Mutating a minibinder against a Micromonospora hemerythrin domain

The binder covered a largely helical surface of a hemerythrin domain-containing protein from Micromonospora, where hydrophobic patches lay among histidines and charged side chains, with the C-terminal tail at one edge. The binder itself had 88 residues in three helices. Nothing here was measured: both the structures and the effects on binding were computed.

Target sequence: MARDLLWVHDLIRRDLETVQGLSREVAAGVSGERVRAAIADLQTRGPLFQLKVNCLHFCEFVHHHHSLESAMLFPALRRADPELGPTVDRLESDHRRVAELLGRVESLAGELGGAGVDDDAAVRAELVAALDGLGSHLLEHLDFEESSVLATIRTMPALW

Starting binder, the initial lead: SGANKQALVDVYRGYKAYLRRLDRELDAYIASVRAQTGGEEAAREIENGRRQIAEQKARSLDRHLAFLRLNVRPENEEELGRLFAAAD

Each trial was made from the current lead and compared with it. All mutations were in the binder.

1. Q36E was predicted to bind far worse. In helix 1, Gln36 had only grazed the target's Ile39, Ala40 and Gln43, whereas glutamate formed a salt bridge with target Arg45. Elsewhere some contacts appeared, but binder Tyr18 lost its hydrogen bond and packing with target His57. The new ion pair may not have made up for that disturbance.

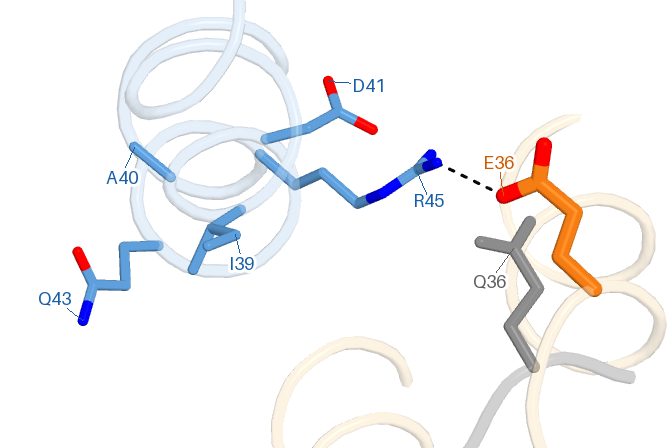
Q36E near target Ala40, Gln43 and Arg45, with the old side chain gray, the new one orange and target residues blue. Dashes in these pictures mark polar contacts in a single prediction; a bond that most other predictions lack is treated as absent in the text.

2. With Y18L, the modelled interaction became much weaker. Tyr18, midway along helix 1, had rested against target Leu56, His57 and Glu60 and hydrogen-bonded to His57. The variant could not be placed reliably. Leucine lacks both the broad ring and the hydroxyl, and either loss could have mattered.

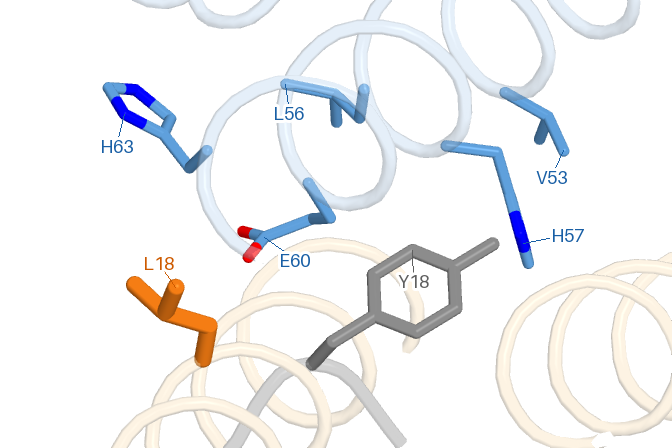
Y18L beside target Leu56, His57 and Glu60.

3. L22Y was expected to reduce affinity sharply. Leu22 in helix 1 had made no consistent contact with the target, and the tyrosine variant had no dependable binding mode. Lost contacts therefore offered no explanation, though the larger ring may have crowded its surroundings.

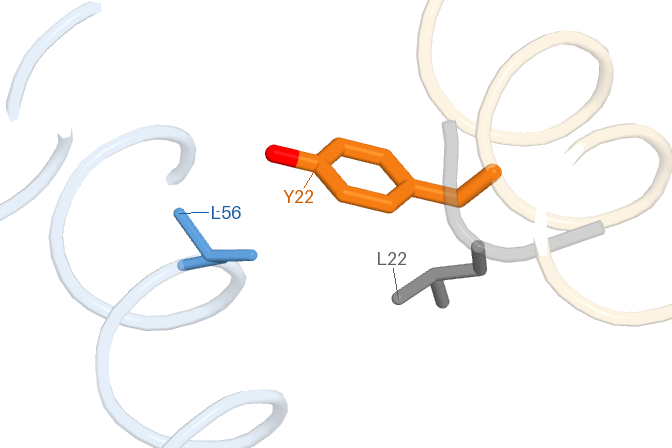
L22Y near target Leu56.

4. Q36D was predicted to bind much worse. Gln36's faint contacts with target Ile39, Ala40 and Gln43 gave way to an uncertain complex. Together with the glutamate result, this suggested that negative charge was poorly tolerated here, for reasons the contacts left unclear.

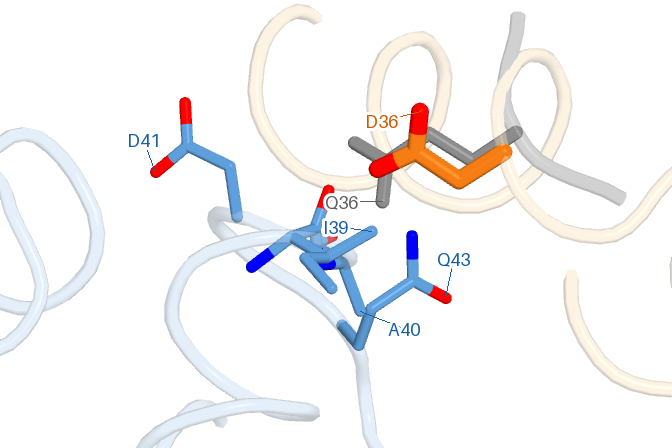
Q36D laid onto the earlier design's pose, near target Ile39, Ala40 and Gln43.

5. Combining K5V and L22I greatly weakened the modelled interaction. Lys5, early in helix 1, had lain against the target's terminal Trp160, while Leu22 had no stable partner. No reliable arrangement emerged for the variant. Both replacements are β-branched and less suited to a helix, but their effects could not be separated.

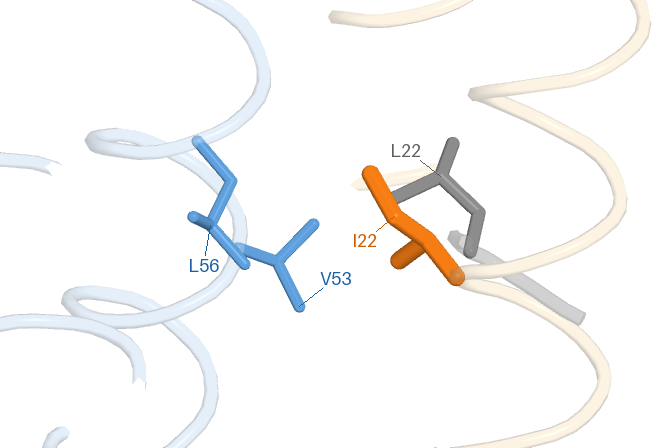
L22I near target Val53 and Leu56.

6. The pair E25S and Y29W was predicted to bind far worse. In helix 1, Glu25 had formed a salt bridge with target Lys52 and touched Leu56, and Tyr29 had met target Phe49. The variant's position was uncertain. Serine cannot form that ion pair and tryptophan needs more room, so either might have been responsible.

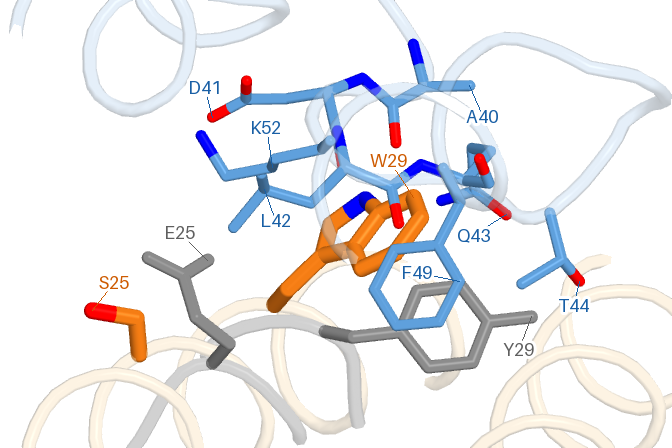
E25S and Y29W laid onto the earlier design's pose, near target Phe49 and Lys52.

7. For R59V, a large reduction in affinity was expected. From helix 2, Arg59 had made a salt bridge to target Asp15 and a hydrogen bond to Asn54. A short, nonpolar valine can make neither, which probably explained why the variant had no well-defined placement.

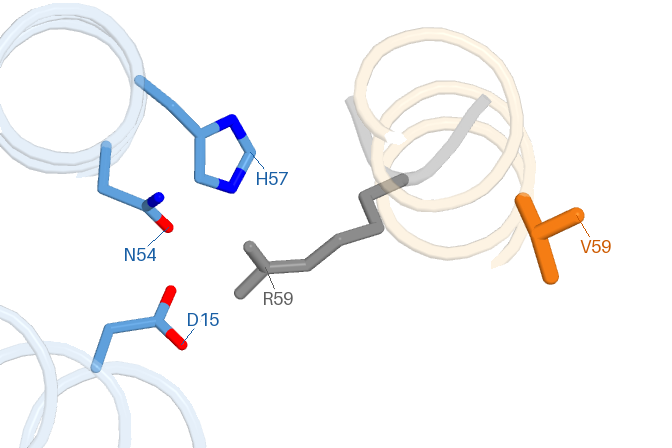
R59V laid onto the earlier design's pose, with target Asp15, Asn54 and His57.

8. R59V together with L80M was also predicted to bind far worse. Along with Arg59's polar links, this altered Leu80 in helix 3, a neighbour of target Trp160, and the complex was again uncertain. Since R59V alone had done similar damage, little could be learned about methionine beyond its failure to compensate.

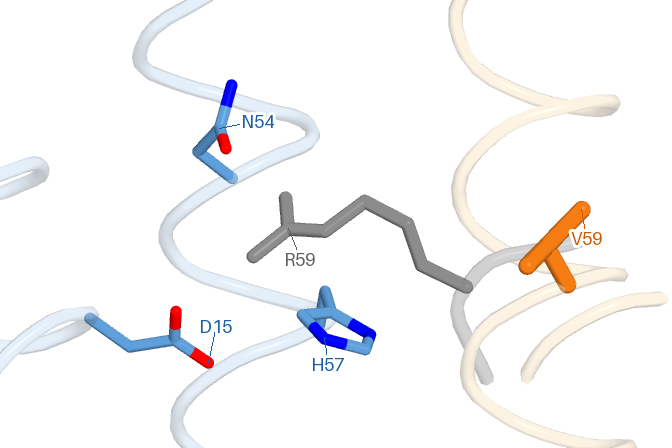
R59V from the double mutant laid onto the earlier design's pose, with target Asp15, Asn54 and His57.

9. Q52V made the modelled interaction much stronger. Gln52 in helix 2 had leaned on target Phe49; valine kept that contact and added target Val53. Farther along, binder His64 gained a hydrogen bond to target Glu60. A compact hydrocarbon presumably suited this greasy patch better than a polar amide. This variant became the current lead.

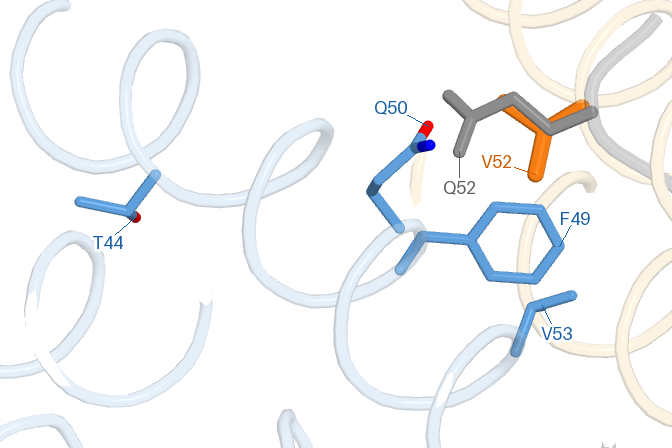
Q52V against target Phe49 and Val53.

10. R63K was expected to reduce affinity greatly. Arg63 in helix 2 had touched target Leu11, paired with Asp15 and hydrogen-bonded to His57. Lysine kept the first two interactions and added Phe61, but lost His57, and helix 1 shed contacts with target Lys52 and Leu56. Charge alone seemed insufficient, perhaps because a single amino group bridges partners less readily than a guanidinium.

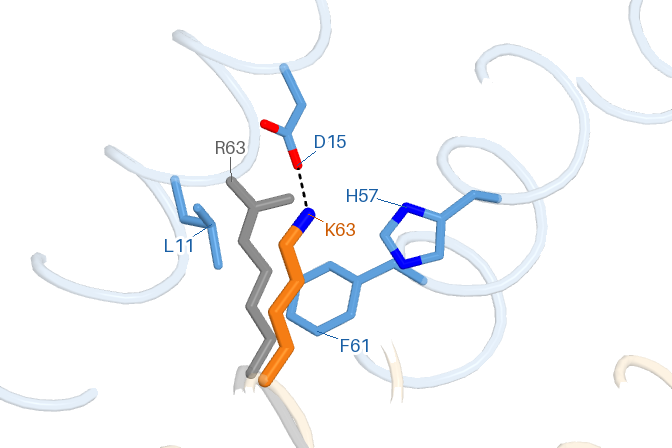
R63K among target Leu11, Asp15, His57 and Phe61.

11. The L80G variant was predicted to bind much worse. Leu80 had nestled against target Trp160, which glycine scarcely reached. The binder shifted, making new helix 1 contacts while its Tyr18 lost packing with target Leu56 and His57. Removing the side chain probably opened the pocket around the tryptophan, and glycine may also have loosened helix 3.

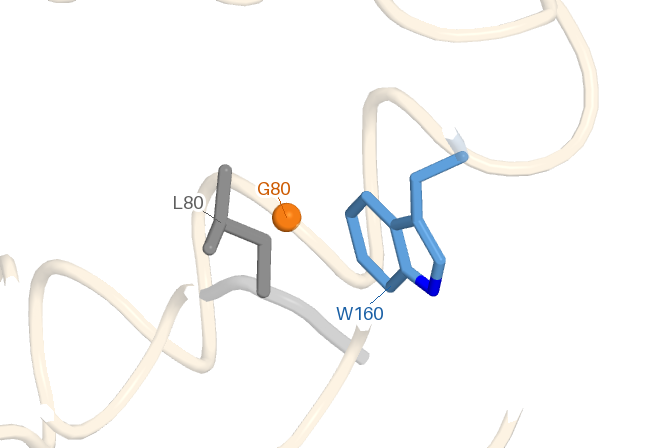
L80G beside target Trp160.

12. E25A left the modelled interaction far weaker. Glu25 had ion-paired with target Lys52 and lain along Leu56, and with alanine no trustworthy complex was obtained. Alanine favors helices, so the likelier cause was the lost charge and reach, a loss shared by the serine in trial 6.

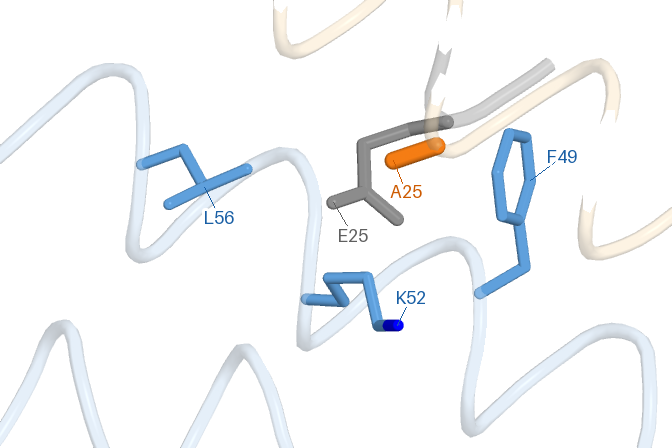
E25A laid onto the earlier design's pose, with target Phe49, Lys52 and Leu56.

13. K5I was predicted to bind far worse. Lys5 had contacted target Trp160, whereas the isoleucine variant could not be positioned with confidence. Lysine's long, flexible chain can lie across an indole ring and keep its charge exposed. Neither isoleucine nor the valine of trial 5 can do so, which may explain both results.

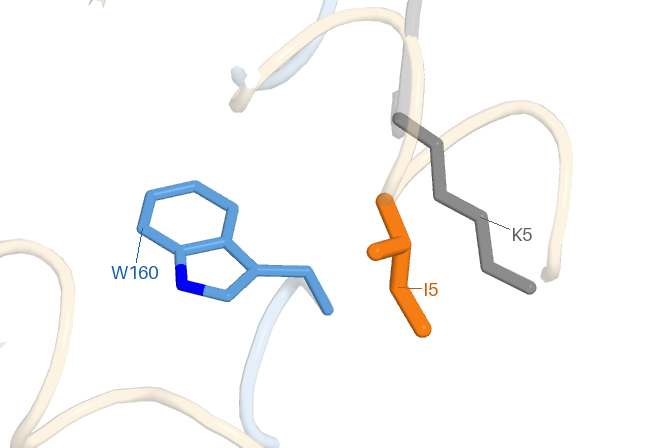
K5I beside target Trp160.

14. L26A was expected to enhance affinity. Leucine and alanine at this helix 1 position both only brushed target Phe49. Nearby, binder Leu22 gained contact with target Val53 and binder Tyr29 with target Gly46, while binder Val52 and Ile53 lost Val53. The smaller residue may have let the helices settle differently, though the contacts gave no clear explanation. L26A joined Q52V in the current lead.

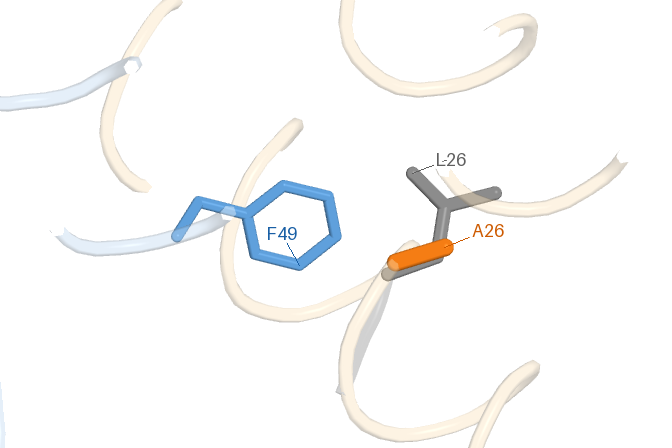
L26A near target Phe49.

15. N76R left predicted binding essentially unchanged. In the loop before helix 3, both asparagine and arginine lay against target Trp160. Binder Asn71 picked up target Leu68, but the added length and charge brought no evident benefit, and the current lead stayed as it was.

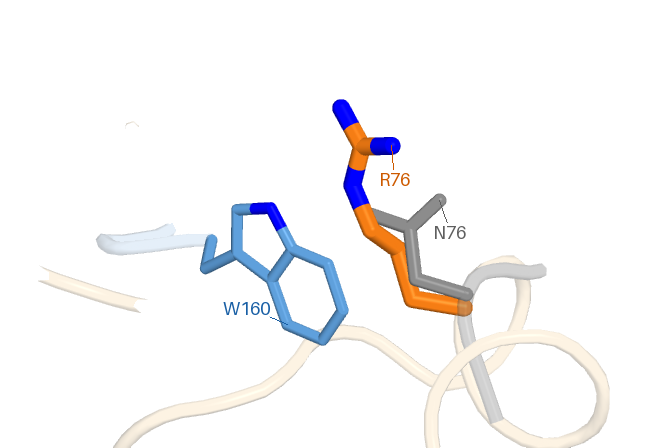
N76R beside target Trp160.

16. F67L with N76R was predicted to bind better. In helix 2, Phe67 had contacted target Phe61, His64, His65 and Leu68; leucine kept these and added Val8, while Arg76 stayed on target Trp160. Binder Arg69 and Leu70 also gained target Asp4 and Val8, respectively. Since N76R alone had been neutral, the gain probably came from leucine, whose smaller size may have allowed a closer fit. Both mutations were carried forward.

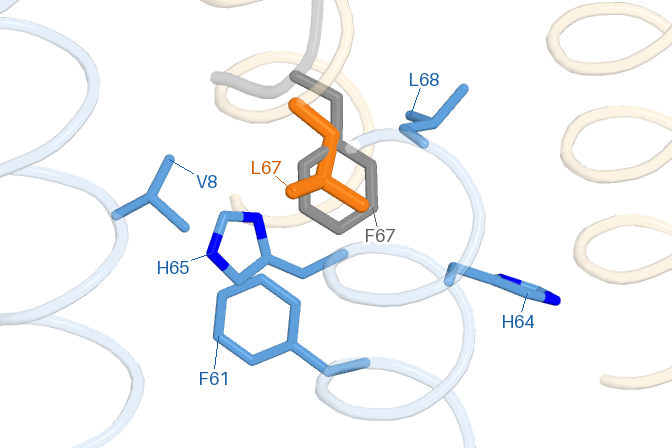
F67L among target Val8, Phe61, His64, His65 and Leu68.

17. With E45M, the modelled interaction stayed about as strong. Glu45 in helix 2 had only skimmed target Leu42 and Arg45, whereas methionine settled against Leu42. Binder Ser32 also gained a hydrogen bond to target Arg45. These peripheral additions apparently counted for little, and the mutation was not kept.

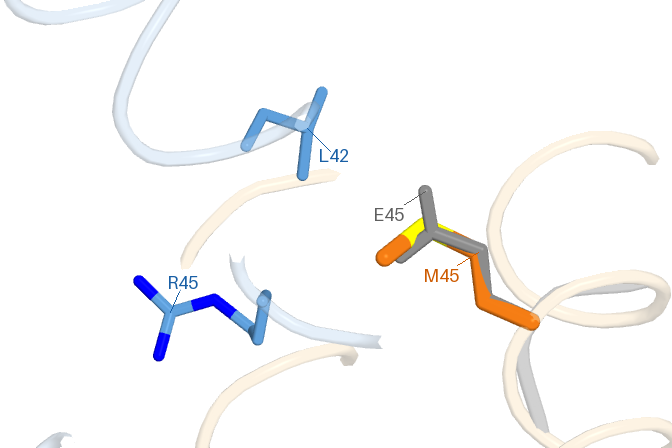
E45M near target Leu42 and Arg45.

18. R63H with L67I was expected to leave affinity about the same. Like arginine, binder His63 contacted target Leu11, His57 and Phe61, but it replaced the Asp15 salt bridge with hydrogen bonds to Asp15 and His57, while binder Arg59 paired with Asp15. Ile67 kept leucine's partners except target His65. Unlike lysine, histidine still linked Asp15 and His57, which may explain the tolerance, although the two mutations could have offset each other. Neither was retained.

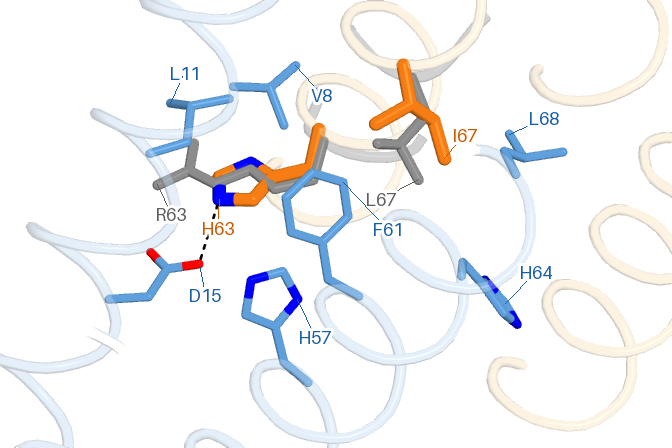
R63H and L67I with target Val8, Leu11, Asp15, His57, Phe61 and Leu68.

The best design came from trial 16 and carried L26A, Q52V, F67L and N76R. It was predicted to bind far better than the starting binder, with a confidently modelled interface.

Final sequence: SGANKQALVDVYRGYKAYLRRLDREADAYIASVRAQTGGEEAAREIENGRRVIAEQKARSLDRHLALLRLNVRPEREEELGRLFAAAD

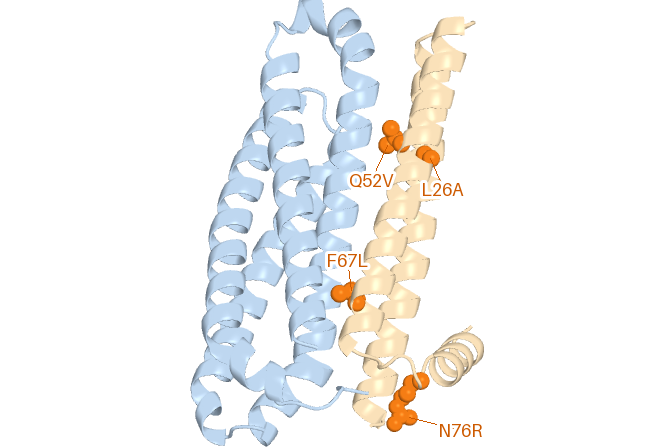
The final complex, with the target pale blue, the binder pale orange and side chains that differ from the start as orange spheres.

For this target, the predictions favored compact hydrophobic side chains at two binder positions: valine at 52 against target Phe49, and leucine at 67 among target Val8, Phe61 and Leu68. They also preferred a small residue at 26. Between the hydrophobic patches they favored binder Tyr18 against target His57 and Glu60, Glu25 opposite target Lys52, Arg59 within reach of target Asn54 and Asp15, and arginine or possibly histidine at 63, touching both Asp15 and His57. Around target Trp160, they favored the binder's long Lys5 and hydrophobic Leu80, with either asparagine or arginine at 76.

The changes to avoid, by the same predictions, were shortening the polar side chains at 25 and 59, and introducing isoleucine at 5, leucine at 18, tyrosine at 22, an acid at 36, lysine at 63 or glycine at 80. New contacts at the rim, even a salt bridge, were not in themselves enough to improve predicted affinity.